# Reshaping a minibinder against an SCP domain-containing protein

The target was an SCP domain-containing protein from Brachycera.

Target sequence: MSAQEFGREVLNAHNTYRALHDAKPLTLSPKLNQLATQWAQHLLATNSMQHRQNSGYGENIYMASGGNLSGTDAVRSWYNEINQYNWQRPSFQMNTGHFTQVVWKNSTELGVGFAKRGNTMFVVCNYNPPGNYNNMYRENVSPRRH

Starting minibinder: MSILDFIRRIFGRRRPDRIIMHYMPGPPPYLTVYYQVDGRWYRARVIRGDEPTILSVEEYRPD

Predicted structure:
Amino acid sequence: MSAQEFGREVLNAHNTYRALHDAKPLTLSPKLNQLATQWAQHLLATNSMQHRQNSGYGENIYMASGGNLSGTDAVRSWYNEINQYNWQRPSFQMNTGHFTQVVWKNSTELGVGFAKRGNTMFVVCNYNPPGNYNNMYRENVSPRRH
Amino acid sequence: MSILDFIRRIFGRRRPDRIIMHYMPGPPPYLTVYYQVDGRWYRARVIRGDEPTILSVEEYRPD
């Protein structure tokens, strides 16, 4: 699968979930795609899981090995943290930060990168503006419409 | 610790059919690991380090 096809699949998955949460669709950024791809390649080369430092962008990272490796699975895995989100106290929670970034209303641009070797794939998404600012969850993370 | 070293520590030589990892920034940073063995899914929360510390393991479907 080409980088362009992968990026569109990941974008479409984000925008499907975002619509359920009254968030406007994201658009792909070529600059952010390059950053995300470079980081995914770094994670694969070092076989590690850690955020890029000091980028100024939001970031979700995902690793999978075995089975069918897809970008839509990465987005679904991040989004499914919704099952742990405390709607009574909207705030940063370490275990839901990937979900809240996916649906963060004020983010407008998405970068998508992946790196794959054998049965292992890393996926990196970058977001601009970044999400997950303290005290901004009520405005940026709406409950699911249905 | 590399992902390979982590897999060896948690699973020994028996590899799960599927593994999914999320990085959780902390503090302290930890990994959420979903893994599938014999058709069943589990979720482990693991603090990385010289000796990884398993905080929890429970049956949990990631989908």
């Amino acid at each position: 699968m080409s980088a362009q096809e992968f990026g569109r699949e990941v974008l479409n998955a984000h925008n499907t979930y975002r619509a359920l949460h009254d968030a406007k669709p994201l658009t792909l950024s070529p600059k952010l795609n390059q950053l995300a791809t470079q980081w995914a390649q770094h994670l694969l080369a070092t076989n590690s899981m850690q955020h890029r430092q000091n980028s100024g962008y939001g970031e979700n990272i995902y690793m999978a090995s075995g089975g069918n490796l897809s970008g839509t699975d990465a987005v679904r895995s991040w989004y499914n943290e919704i099952n742990q989100y405390n709607w009574q106290r909207p705030s940063f929670q370490m275990n839901t930060g990937h979900f809240t970034q996916v649906v963060w209303k004020n983010s407008t641009e998405l970068g998508v990168g992946f790196a794959k070797r054998g049965n292992t794939m890393f996926v990196v998404c970058n977001y601009n503006p970044p999400g997950n600012y303290n005290n901004m969850y009520r405005e940026n993370v709406s409950p699911r419409r249905h | 610790m590399s992902i390979l070293d982590f897999i060896r520590r948690i699973f020994g030589r028996r590899r799960p059919d599927r593994i999914i990892m999320h990085y959780m920034p902390g503090p302290p940073p930890y990994l959420t690991v979903y893994y599938q063995v014999d058709g069943r899914w589990y979720r482990a929360r693991v603090i990385r380090g010289d000796e990884p510390t398993i905080l929890s393991v429970e049956e949990y479907r990631p989908d």

All structures, and all judgments of whether a change raised, lowered or preserved binding, were computed rather than measured.

## The binder's first strand and the loop beyond it

The first mutant changed H to N at position 22, and the prediction was that recognition of the target would continue essentially unaltered. In the binder's first strand, H22 had hydrogen-bonded to target S77 and E81 and rested against S77, W78 and H98. The smaller asparagine gave up that packing and hydrogen-bonded to S77 and W78, while binder M24 gained contact with target F92 and G97. Gains and losses may have cancelled, and the starting design remained the parent sequence.

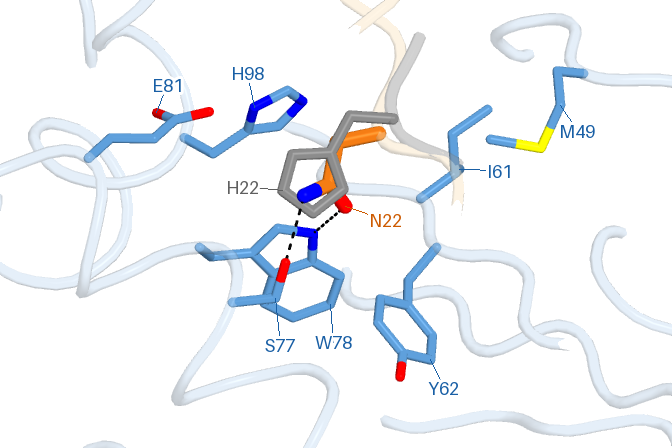
H to N at position 22, with the old side chain gray, the new one orange and target residues, including S77, W78, E81 and H98, blue. Each close-up shows one of several predicted models, with close polar atoms joined by dashes; the text follows the consensus of the predictions, so the two can differ.

If M to F at position 21 was introduced, binding was expected to weaken greatly. M21 had lain against target M49 and M63 and paired its backbone with that of M63. The mutant could not be placed reliably on the target, perhaps because a rigid ring did not fit where flexible methionine had. M21 stayed.

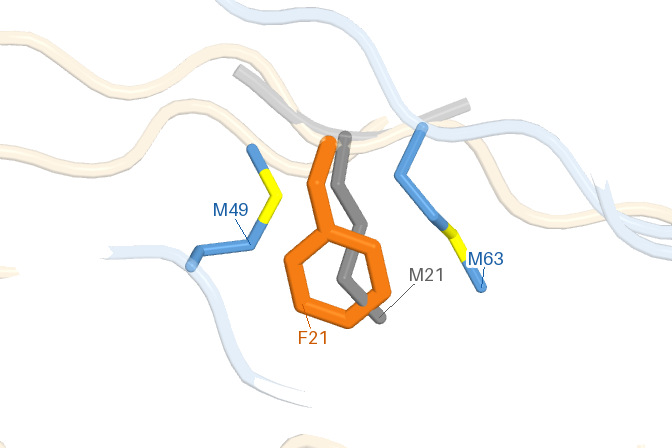
M to F at position 21, beside target M49 and M63.

Upon substitution of P to R at position 25, the complex was predicted to form more readily. The loop proline had only grazed target H51, whereas arginine lay against it and hydrogen-bonded to the backbone of target R52. Nearby, the backbone of binder Y23 gained a hydrogen bond to H51, and binder M24 reached target F92 and G97. Arginine's reach and hydrogen-bond donors probably suited this target loop. The mutant became the parent sequence.

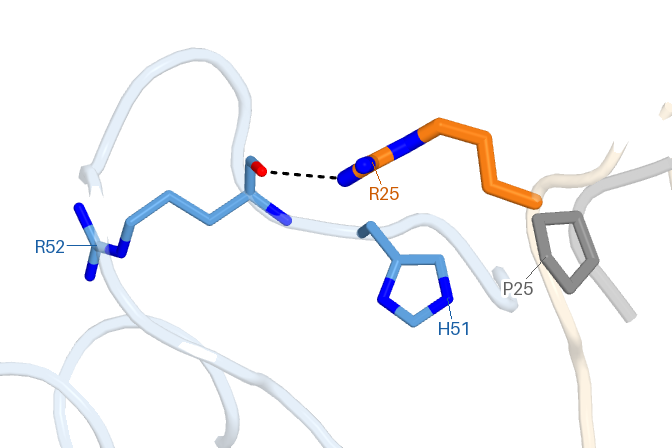
P to R at position 25, beside target H51 and R52.

For M to L at position 24, the computed verdict on binding was much worse. M24 had nestled against target F92, G97 and H98, but with leucine no dependable bound arrangement emerged. Both residues are hydrophobic, so the branched shape of leucine was the likelier problem. The substitution was dropped.

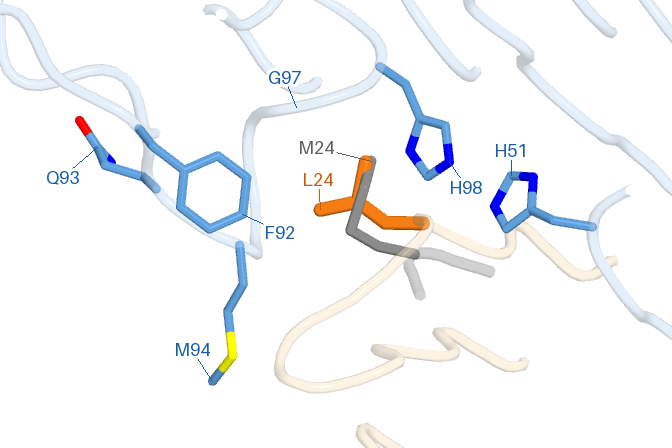
M to L at position 24, near target F92, G97 and H98.

For R to H at position 25, predicted binding was far lower. Histidine still touched target H51 and made a backbone hydrogen bond to it, but the bond to the backbone of target R52 disappeared. The shorter side chain presumably could not span that distance, and R25 was kept.

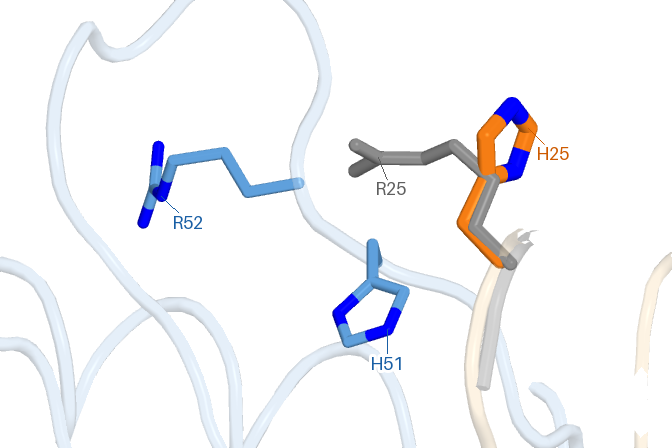
R to H at position 25, beside target H51 and R52.

## The patches around target M49 and M94

Modelling suggested that I to V at position 3 had little effect on recognition of the target. In the binder's N-terminal loop, valine kept the backbone hydrogen bond with target N47 and the contacts with N47, S48, M63 and F122, losing only M49. Isoleucine's extra carbon apparently contributed little. The parent sequence was unchanged.

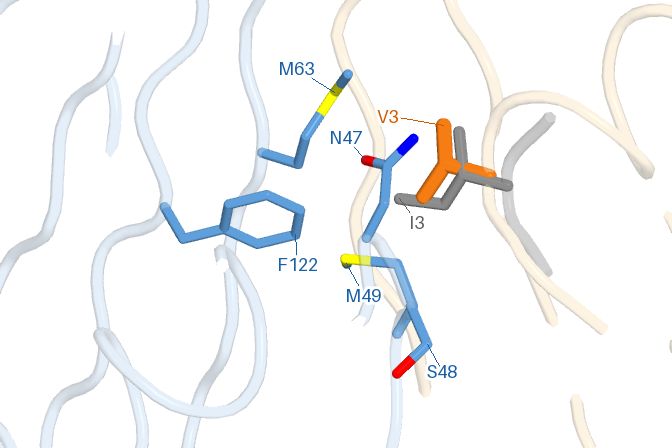
I to V at position 3, among target N47, S48, M49, M63 and F122.

Should Y to W at position 30 be made, the prediction ran, recognition would deteriorate. Either ring at this second-strand position met target M94 and N95. With tryptophan, however, binder P28 and I47 lost touch with M94, while binder M24 gained it. The larger ring may have disturbed the cluster around that methionine, and Y30 was retained.

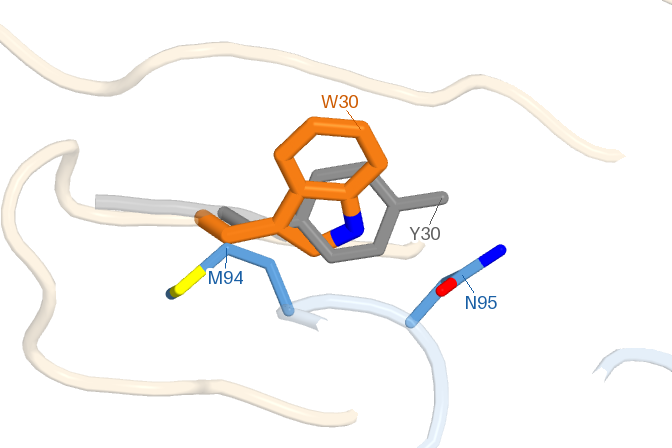
Y to W at position 30, beside target M94 and N95.

If R to A at position 48 was introduced, binding was expected to stay about the same. The loop arginine had hydrogen-bonded to the backbone of target M49, and alanine made no lasting contact. Binder M1 and L31 picked up contacts with M49, which may have compensated. The parent sequence kept R48.

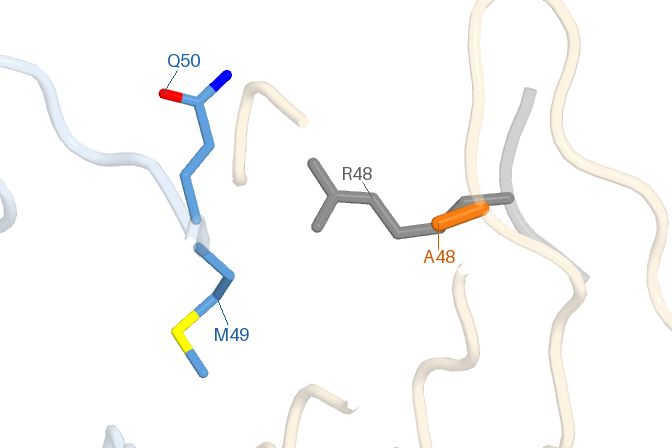
R to A at position 48, near target M49 and Q50.

## The strand pairing and the helix bearing target S77 and W78

Upon substitution of I to V at position 19 together with H to N at position 22, the modelled complex formed more readily. V19 preserved the backbone pairing with target S65. N22 traded histidine's packing against target S77, W78 and H98 for a hydrogen bond to W78, keeping the one to S77. Asparagine alone had been neutral in the starting design, and valine was never tested alone, so neither could take the credit. Both entered the parent sequence.

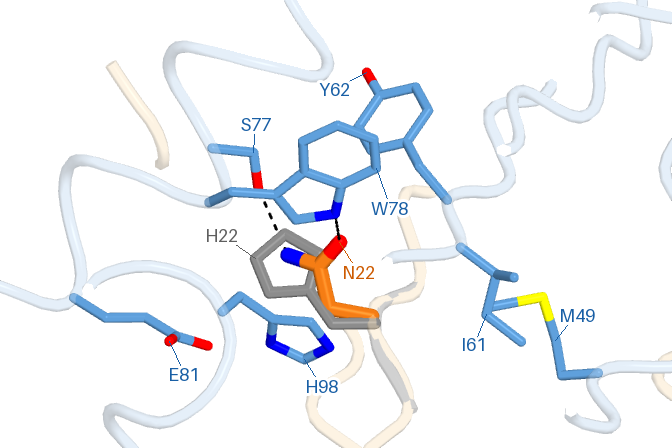
H to N at position 22, near target S77, W78, E81 and H98.

For N to T at position 22 combined with Y to A at position 30, the verdict was a large drop in predicted binding. Threonine lost the hydrogen bonds to target S77 and W78 and only skimmed the surface. Alanine still touched target M94 but no longer N95, and the backbones of binder Y23 and R25 lost their bonds to target H51. Either smaller side chain could have been responsible, and neither was kept.

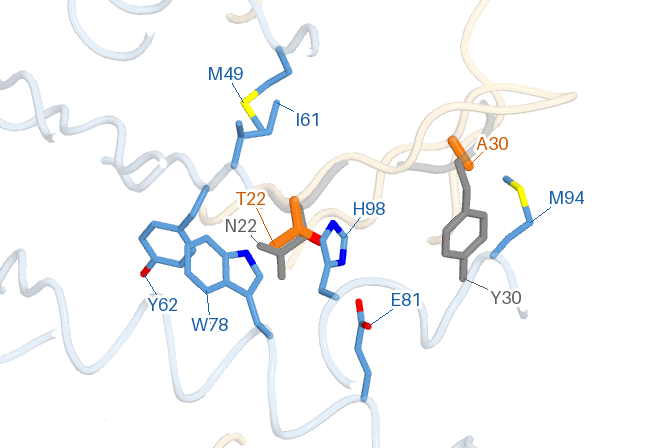
N to T at position 22 and Y to A at position 30, with target residues including W78, M94 and H98.

## The N-terminal region and the first strand

For I to V at position 3, now tested in the updated parent sequence, computed binding was again about steady. Valine held the backbone bond with target N47 but lost contact with M49 and F122, suggesting that this hydrophobic packing was partly dispensable. It was not carried forward.

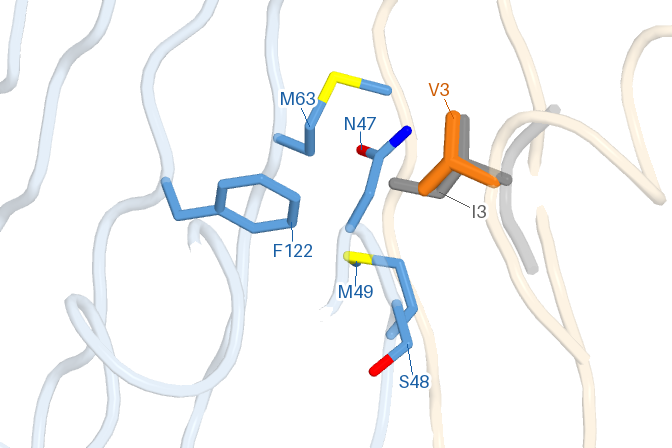
I to V at position 3, with target N47, S48, M49, M63 and F122.

The model suggested that N to D at position 22 severely hindered recognition. Aspartate hydrogen-bonded to target S77 and W78 just as asparagine had, so the contacts did not explain the result. A negative charge near target E81, or the cost of partly burying that charge, was a plausible cause. N22 stayed.

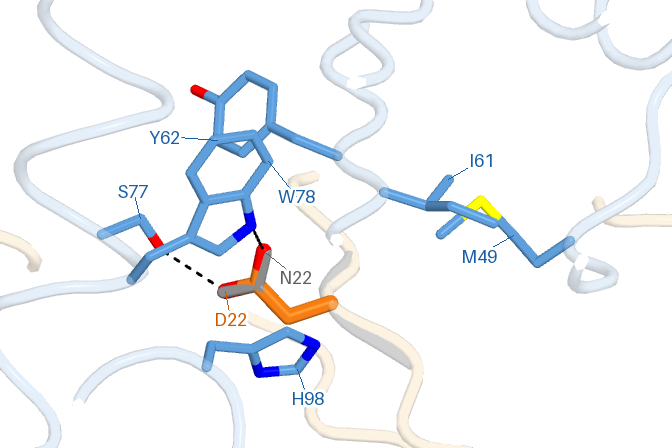
N to D at position 22, near target Y62, S77, W78 and H98.

Should I to S at position 3 and V to H at position 19 be made together, recognition was expected to deteriorate sharply. In the parent sequence these positions had formed backbone hydrogen bonds with target N47 and S65, respectively. The mutant yielded no trustworthy complex, and this result alone could not separate the substitutions. The pair was discarded.

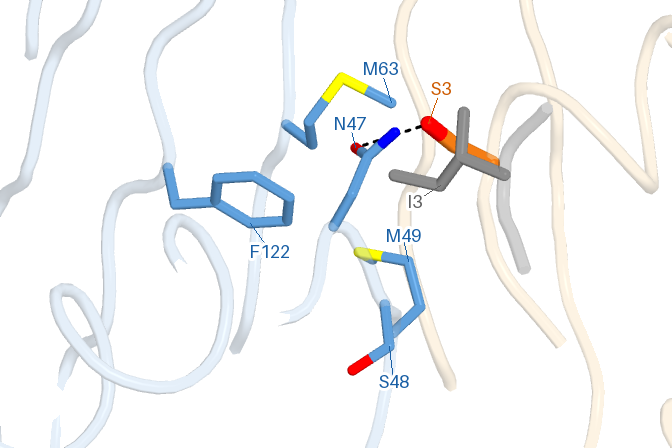
I to S at position 3, among target N47, S48, M49, M63 and F122.

If R to H at position 18 was introduced, binding was predicted to weaken. From the first strand, R18 had stretched along target G66 and G67. Histidine touched G66 and hydrogen-bonded to its backbone but lost G67. Covering this glycine loop may have mattered more than the added bond, and R18 was retained.

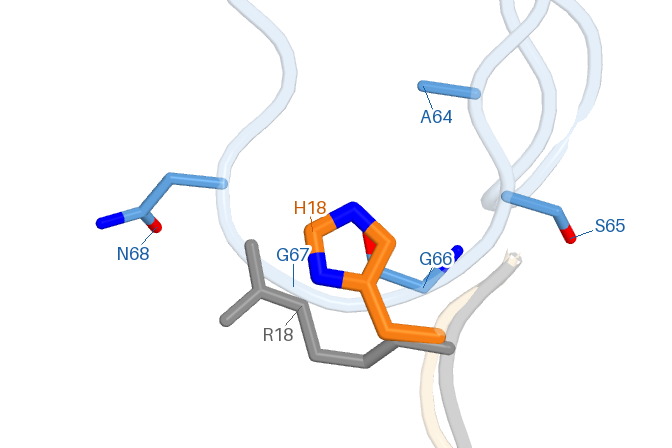
R to H at position 18, beside target S65, G66 and G67.

Upon substitution of I to S at position 3 alone, the complex was predicted to form more readily. Serine gave up isoleucine's packing and backbone bond, merely brushing target N47. Its neighbours took over, with binder S2 meeting target Q50 and binder L4 settling against N47 and S48. A small polar residue may have freed the N-terminus to find a better fit, whereas valine had preserved the old one. This mutant became the parent sequence. It also pointed to histidine at position 19 as the damaging half of the earlier pair, possibly because it favors strands less than valine or isoleucine does.

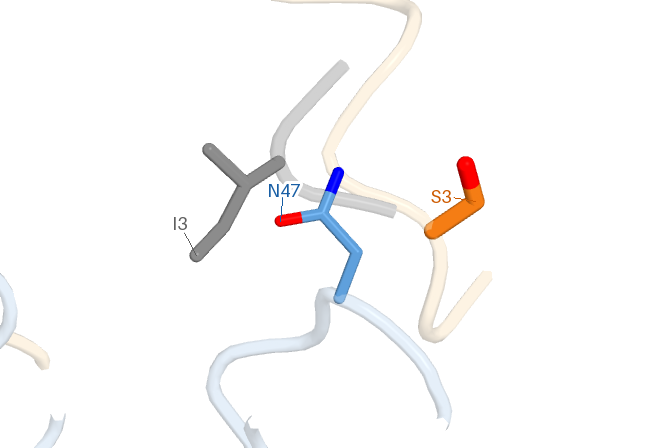
I to S at position 3 near target N47, with the old binder laid onto the new pose.

For F to I at position 6, the computed verdict on binding was worse. Neither residue, in the binder's first helix, made lasting contact with the target, yet binder S2 lost target Q50 and binder L4 lost N47 and S48. Phenylalanine may have helped position the N-terminus from within the binder, and it was kept.

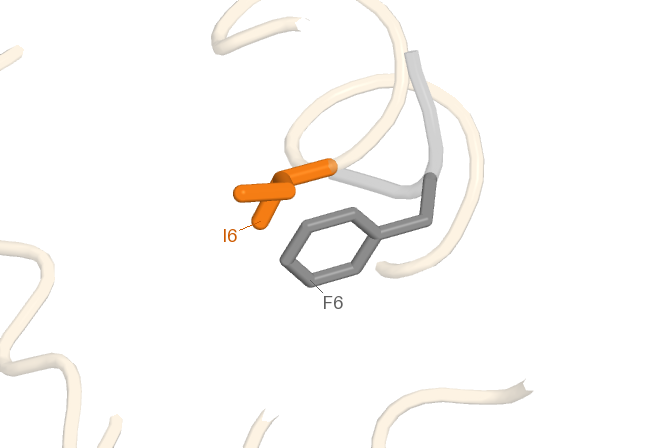
F to I at position 6, with no target residue close enough to be drawn.

## The interface as a whole

The best design carried I to S at position 3, I to V at position 19, H to N at position 22 and P to R at position 25. It was predicted to bind far better than the starting design, and its interface was modelled with confidence.

Final sequence: MSSLDFIRRIFGRRRPDRVIMNYMRGPPPYLTVYYQVDGRWYRARVIRGDEPTILSVEEYRPD

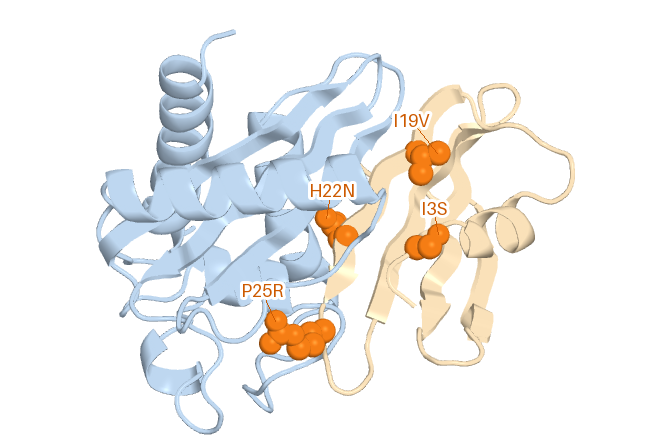
The final complex, with the target pale blue, the binder pale orange and the side chains that differ from the start as orange spheres.

The predictions favored a binder whose first strand paired with target S65 and M63 through positions 19 and 21, while I20 lay against target Y62 and Y23 against target M49, Q50, H51 and I61. Along this stretch they preferred a β-branched residue at 19, flexible methionines at 21 and 24, and a neutral hydrogen-bonding side chain at 22, with N22 and V19 the best pairing tried. Long arginines at 18 and 25 reached the target loops at either end, and tyrosine at 30 suited target M94 and N95. At the N-terminus, the models favored serine at 3 with F6 preserved, leaving S2 and L4 to meet the target, while the arginine at 48 appeared dispensable.

The predictions argued against phenylalanine at 21, leucine at 24, a negative charge at 22, histidine at 18, 19 or 25, tryptophan at 30, isoleucine at 6, and threonine at 22 combined with alanine at 30.